# Varying a nanobody against a Streptococcaceae excisionase

The starting design is a 116-residue nanobody modelled against an excisionase from Streptococcaceae, with its CDR2 lying across a target loop and the neighbouring helices.

Target sequence: MKENINNFPDVMVNKQELIEKYFPYFKVGTLNKYILNIADNEQFKHVILRPSTRMTMINVRGFYLYLRWCEKRRFK

Starting nanobody: QLQLVESGGGLVQAGGSMRLSCAASGSISFGMMGWHRQAPGKQRELVAAIFLAVIDYDDSVKGRFTISRDNTKNTVYLQMNSLKVEDTAVYYCARYRVKRPGKAYWGQGTQVTVSS

Structure prediction before any mutation:
């Protein structure tokens, strides 16, 4: 079964839900690194929303699209 | 439906290197893929996972093993360097299913035996 954009909905989730529902085979520390990189990226920073200093919300589709963008850059 | 076939296993001396291949019957371009291993009398354990730009390793293999893929050949690789006797196991390729993680597609496995 092919993963596609429809498996990564246009919704905001917290870090726990991102891991549990969408990236269960990856360590949270690994995904936290990408969240930080996205937050510092002018093109993608809108994918991350920080309503408070202790809460991080991530757009699931945006996170997926960021990873696809990184993957395309690796083939150069 | 998706078929995964591992190859490249065999006997190798400790300190040696080996590359495993996992050929998929369909596209893996946007697939969440991994390698697992099962030593005799042990539970199957995750070795490495790859999905798009994200790569992760079990701590026991980090720095020695490298997961990679070739989307044009629908193939996932596991390069194993500095092999240890404790790496002896059957190695299985997996394609994970995002909404059904316990129902991955599995290959039949390839034996890796590391001799001292």
């Amino acid at each position: 079964m092919k993963e596609n954009i429809n498996n990564f909905p246009d919704v905001m989730v917290n870090k726990q839900e991102l891991i549990e529902k969408y990236f269960p085979y990856f360590k949270v520390g690994t995904l936290n690194k990408y969240i930080l990189n996205i937050a510092d990226n002018e093109q993608f920073k809108h994918v991350i929303l920080r309503p408070s200093t202790r809460m991080t919300m991530i757009n699931v589709r945006g996170f997926y699209l960021y990873l696809r963008w990184c993957e395309k850059r690796r083939f150069k | 439906q998706l078929q995964l076939v591992e190859s490249g296993g065999g006997l190798v001396q400790a300190g040696g290197s080996m590359r495993l291949s996992c050929a998929a019957s369909g596209s893996i371009s946007f697939g969440m893929m991994g390698w697992h291993r099962q030593a005799p009398g042990k539970q199957r354990e995750l070795v490495a996972a790859i999905f798009l730009a994200v790569i992760d390793y079990d701590d026991s293999v980090k720095g020695r093993f490298t997961i990679s893929r070739d989307n044009t050949k629908n193939t996932v690789y596991l390069q194993m360097n500095s092999l240890k006797v404790e790496d002896t196991a059957v190695y299985y390729c997996a394609r994970y299913r995002v909404k059904r993680p316990g129902k991955a597609y599995w290959g039949q496995g390839t034996q890796v035996t590391v001799s001292s």

Residues are numbered sequentially along each chain, not by an antibody scheme. Binder F51, L52 and V54 cover a largely hydrophobic patch that includes target F8, F23, F26, Y34, Y64 and L67. Binder D59 and R69 form salt bridges with target K27 and E71, respectively, while CDR3 reaches target Y22 and Y25.

All structures and binding outcomes here are computed, and none is measured. Each step mutates the baseline, meaning the best design so far.

## Step 1: F51K

Binder F51 sits among target F8, F23, F26 and Y64. With lysine there, the variant is predicted to underperform the baseline by a wide margin. No reliable pose emerges, probably because a charged side chain suits this aromatic cluster poorly.

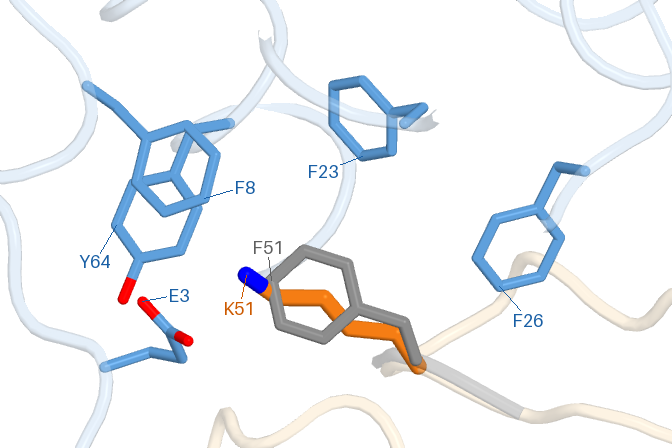
F51K overlaid on the earlier pose, with the old side chain gray, the new one orange, and target F8, F23, F26 and Y64 blue. Only one of the repeated predictions is pictured each time, with dashes for its possible hydrogen bonds; the text follows the consensus of the predictions, so the two can differ.

## Step 2: L52N/Y96A

Binder L52 rests against target Y64, L67, R68 and E71, and binder Y96 against target Y25. Should the binder carry L52N/Y96A, its affinity is expected to fall. Its placement becomes uncertain. Both mutations remove nonpolar surface, so either could be responsible.

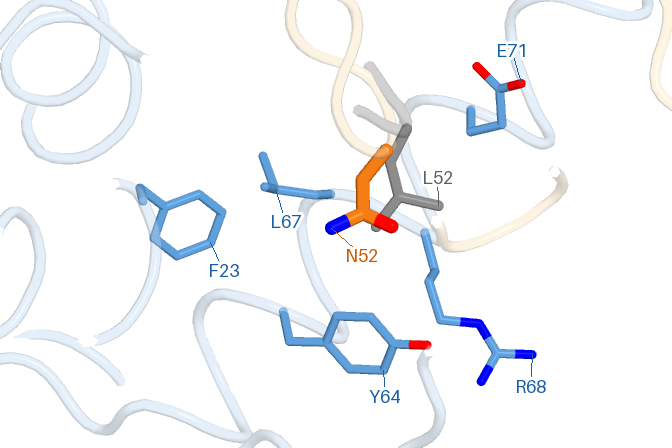
L52N overlaid on the earlier pose, near target Y64, L67, R68 and E71.

## Step 3: I55T

Binder I55 only grazes target F26 and T30. The predicted affinity of I55T comes out far behind the baseline. The variant has no dependable pose, a result those marginal contacts do not explain.

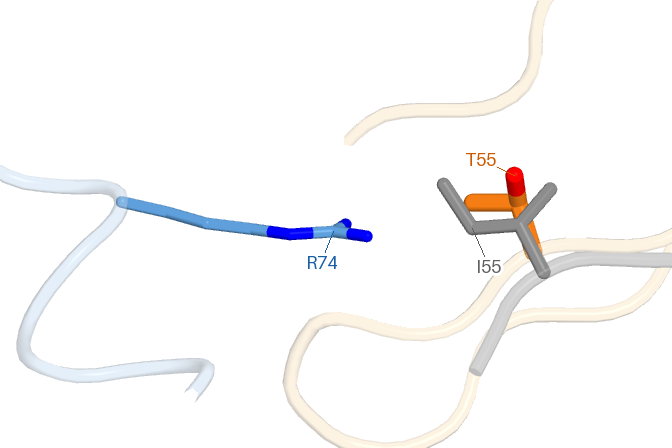
I55T overlaid on the earlier pose, with target R74.

## Step 4: Y96H

Histidine replaces binder Y96, which leans on target Y25. In the prediction, Y96H outperforms the baseline and takes its place. H96 touches target P24 as well as Y25, and binder A49 and D56 gain packing against target Y25 and T30, respectively. The smaller ring may let this target loop settle closer.

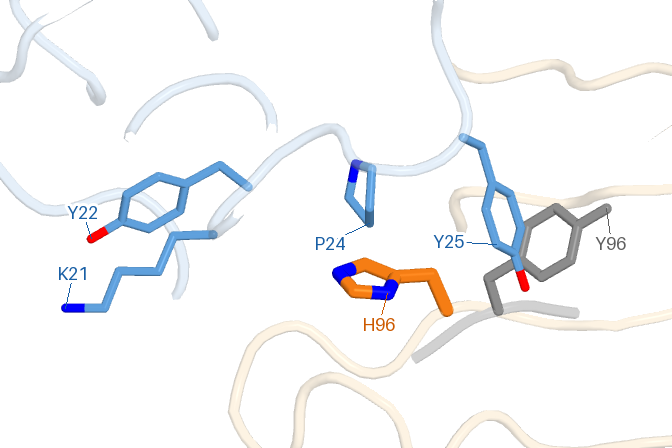
Y96H with target K21, Y22, P24 and Y25.

## Step 5: F51Y

Binder F51 now contacts target F8, F23, F26, Y64 and L67. If it becomes tyrosine, predicted affinity drops sharply, and the binder cannot be placed with confidence. The only addition is a hydroxyl, suggesting that the pocket lacks room or a hydrogen-bond partner for it.

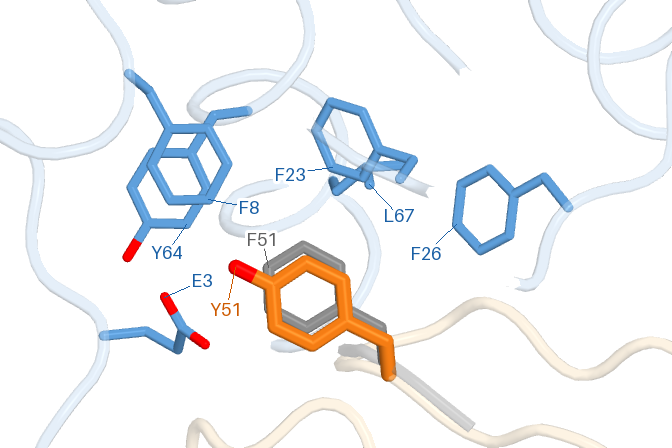
F51Y with target F8, F23, F26, Y64 and L67.

## Step 6: F30Q/F51Y/K99Q

Binder F30 lies against target N4 and R68, binder F51 fills the aromatic pocket, and binder K99 meets target N7. The triple mutant's computed affinity comes out behind the baseline.

The nanobody docks differently: Y51 meets target F44, V47 and L65, Q99 hydrogen-bonds to the backbone of target H46 and I48, and Q30 has no consistent partner. Step 5 makes F51Y a plausible cause of the move.

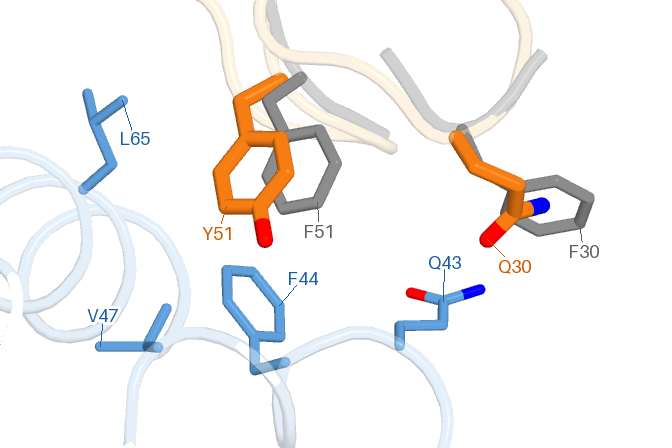
F51Y and F30Q near target Q43, F44, V47 and L65, with the old binder overlaid on the new pose.

## Step 7: F30Q/L52W

Binder F30 touches target N4 and R68, while binder L52 touches target Y64, L67 and R68. The F30Q/L52W pair greatly underperforms the baseline in the prediction and yields no trustworthy pose. Tryptophan may crowd the target helix, though its effect cannot be separated from the glutamine's.

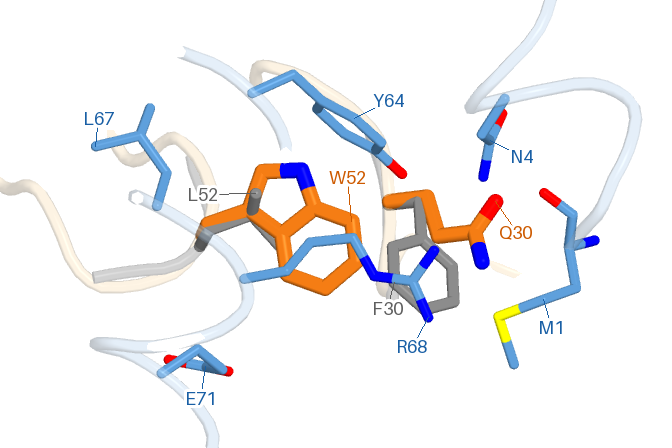
L52W and F30Q overlaid on the earlier pose, near target N4, Y64, L67 and R68.

## Step 8: F30E/H96M

Binder F30 lies beside target N4 and R68, and binder H96 beside target P24 and Y25. Should the binder carry F30E/H96M, its affinity is predicted to rise, so both mutations go forward.

E30 forms a salt bridge with target R68, hydrogen-bonds to target Y64 and, through backbone, to N4, and touches target M1. M96 keeps the contact with target Y25. Binder R97 gains a backbone hydrogen bond to that tyrosine, although binder M32, H36 and A49 lose some packing. Charge pairing is an attractive explanation, but neither mutation is tested alone.

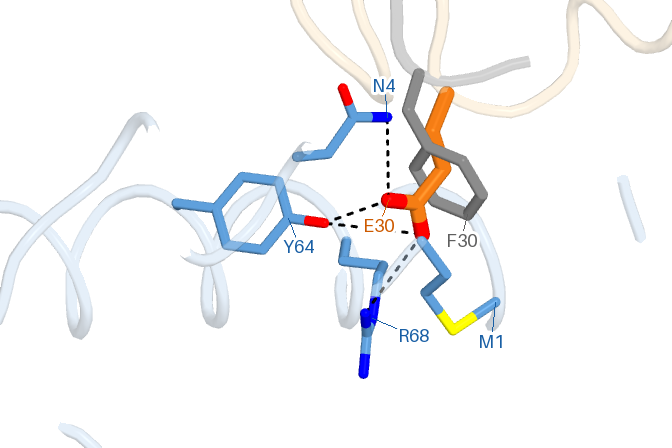
F30E with target M1, N4, Y64 and R68.

## Step 9: A49I/A53N

Binder A49 touches target F26. Binder A53 sits against target C70 and E71, with a backbone hydrogen bond to target Y34. The modelled affinity of A49I/A53N falls far short of the baseline.

The pose changes, putting I49 against target I5 and R61 and giving N53 a backbone hydrogen bond to target K72. Bulk at 49 or polarity at 53 may disfavor the original fit.

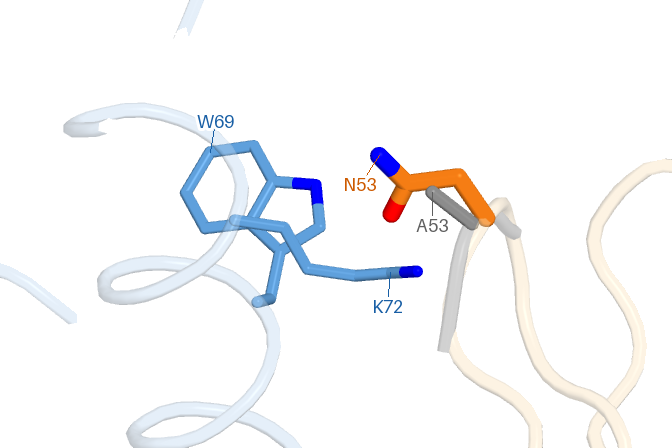
A53N near target W69 and K72, with the old binder overlaid on the new pose.

## Step 10: S29Y/F51Y/L52N

Binder S29 skims target E71, while binder F51 and L52 cover the aromatic pocket and adjoining helix. This set is predicted to underperform the baseline badly. No convincing pose appears, plausibly because two central hydrophobic residues acquire polar groups.

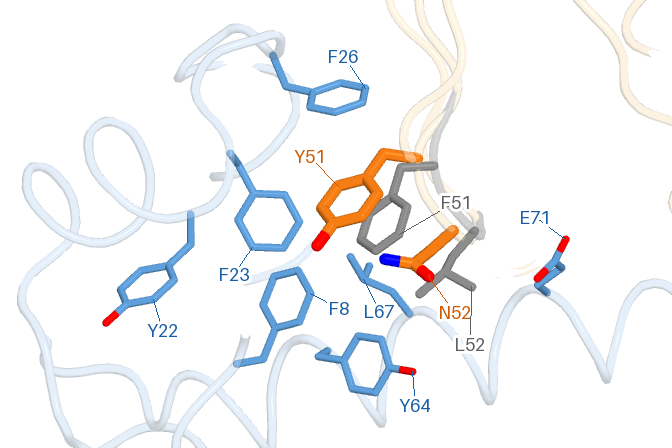
F51Y and L52N overlaid on the earlier pose, near target F8, F23, F26, Y64 and L67.

## Step 11: S29K/E30H/D56Y

Binder S29 lies at the edge of target E71, and binder E30 pairs with target R68. Binder D56 hydrogen-bonds to target T30 and the backbone of target K27. With all three mutated, affinity is expected to fall steeply. The pose is unresolved, and losing both carboxylates probably undoes those polar contacts.

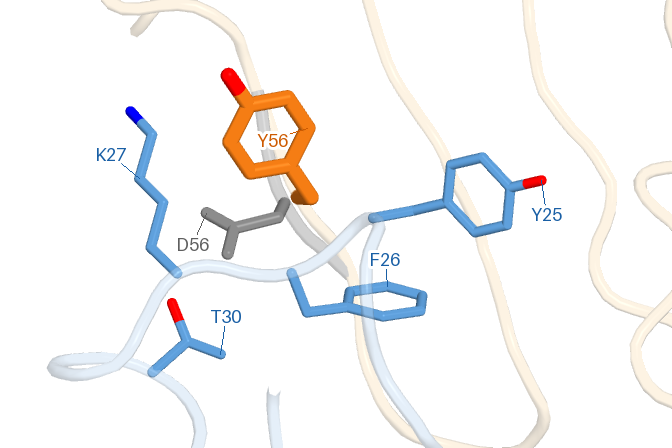
D56Y overlaid on the earlier pose, near target Y25, F26, K27 and T30.

## Step 12: I55T

Binder I55 still just brushes target F26 and T30, now in a design carrying E30 and M96. The predicted affinity of I55T comes out about even with the baseline, which stays. T55 makes the same faint contacts. Compared with step 3, this suggests that a mutation's effect depends on the surrounding sequence.

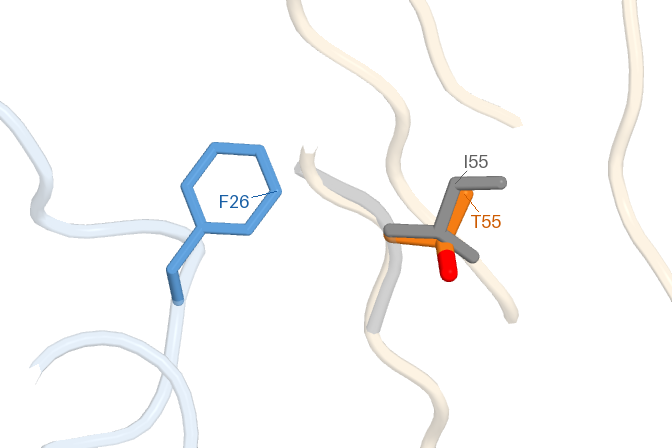
I55T with target F26.

## Step 13: A53V

Binder A53 contacts target C70 and E71 and makes a backbone hydrogen bond to target Y34. A53V is computed to outperform the baseline by a large margin and is kept.

Valine preserves those interactions and adds packing against target Y34 and R74, while binder M32 regains target F23. The two extra methyl groups probably fill space that alanine leaves empty.

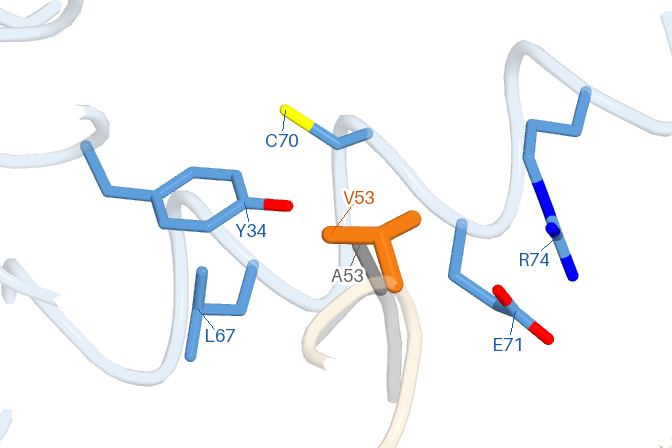
A53V with target Y34, L67, C70, E71 and R74.

## Step 14: K99G

Binder K99 hardly reaches target N6 and N7. Should it become glycine, predicted affinity holds roughly steady, so the baseline is unchanged. G99 grazes target K21, while binder M32 loses target F23 and binder R97 loses its hydrogen bond to target Y25. The lysine appears to contribute little.

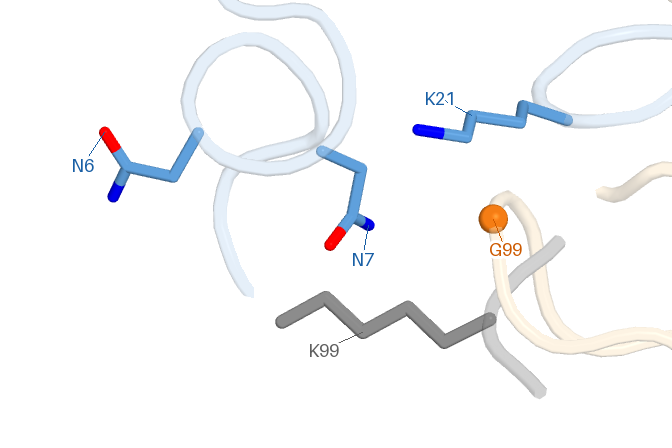
K99G with target N6, N7 and K21.

## Step 15: M96Y/K99G/K103E

Binder M96 rests on target Y25, binder K99 is peripheral, and binder K103 has no lasting target contact. The variant's predicted affinity comes out ahead, making it the baseline.

Y96 packs against target Y25, which E103 touches lightly, and G99 skims target K21 and Y22. Binder E30 and F51 gain packing with target Y64 and L67, respectively, and binder V53 adds a backbone hydrogen bond to target E71. Binder R97 loses its bond to target Y25, and binder V98 leaves target Y22. Since K99G alone is neutral, the gain likely involves the other mutations or the combination.

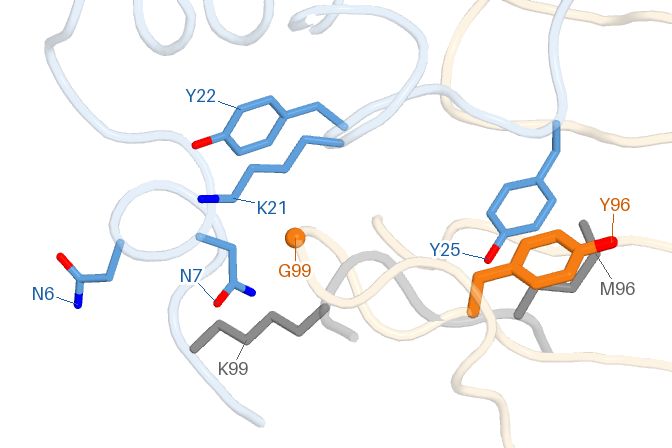
K99G and M96Y with target N6, N7, K21, Y22 and Y25.

## Step 16: D56E

Binder D56 lies along target F26, K27 and T30, hydrogen-bonding to the last two. D56E roughly matches the baseline in the prediction and is not adopted. Glutamate keeps both hydrogen bonds and adds a salt bridge to target K27, but loses packing on target T30. These changes may offset each other.

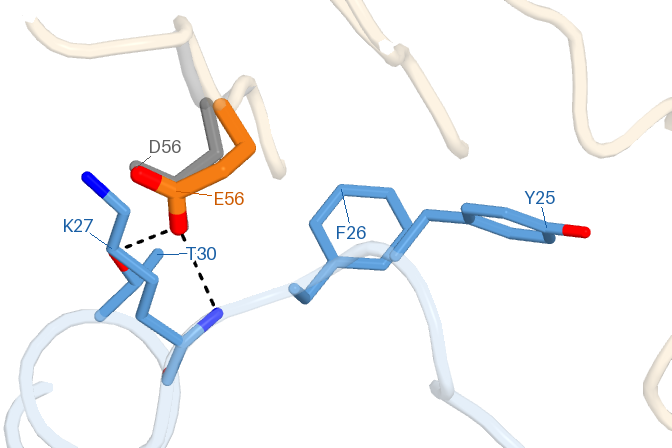
D56E with target Y25, F26, K27 and T30.

## Step 17: F51Y/L52Y/Y96I

Binder F51 occupies the aromatic pocket, binder L52 lines the helix around target L67, and binder Y96 meets target Y25. With these three mutations, affinity is predicted to drop greatly. No clear pose forms. F51Y could suffice, judging by step 5, so little can be inferred about the other two.

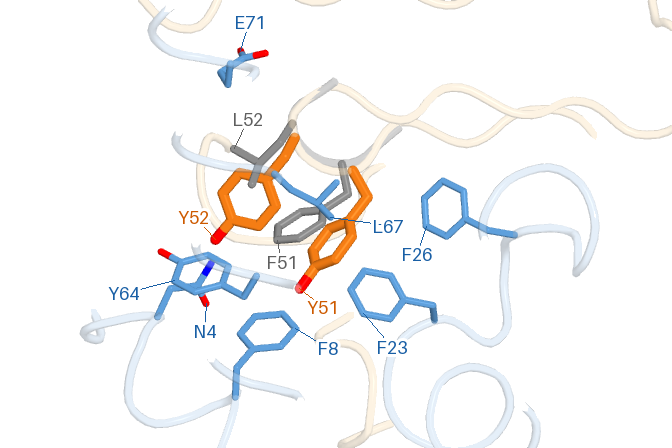
F51Y and L52Y overlaid on the earlier pose, near target F8, F23, F26, Y64, L67 and E71.

## The final design

The best design comes from step 15, with predicted binding far better than the start's. It carries F30E/A53V/K99G/K103E, and position 96 is tyrosine again.

Final nanobody: QLQLVESGGGLVQAGGSMRLSCAASGSISEGMMGWHRQAPGKQRELVAAIFLVVIDYDDSVKGRFTISRDNTKNTVYLQMNSLKVEDTAVYYCARYRVGRPGEAYWGQGTQVTVSS

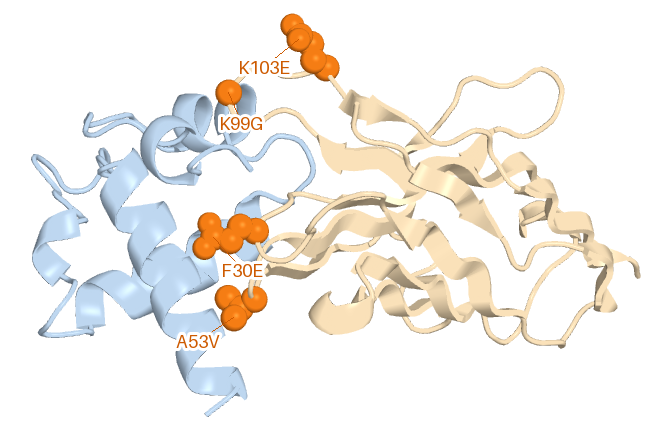
The whole final complex, with the target pale blue, the binder pale orange and side chains that differ from the start as orange spheres.

## What this target wants

The predictions favor a hydrophobic CDR2 core: phenylalanine at 51 in the target's aromatic pocket, leucine at 52 and valine at 54 alongside, and valine at 53 reaching target Y34 and R74. Single mutations support the choices at 51 and 53 most directly.

Around that core, they favor an acidic residue of either length at 56, facing target K27 and T30, and probably glutamate at 30, near target N4 and Y64. Position 96 contacts target Y25 as tyrosine, histidine or methionine, and position 99 needs no side chain.

They disfavor lysine or even an added hydroxyl at 51. Asparagine or large aromatics at 52, isoleucine at 49, asparagine at 53 and tyrosine at 56 also look best avoided, though each appears only alongside other mutations.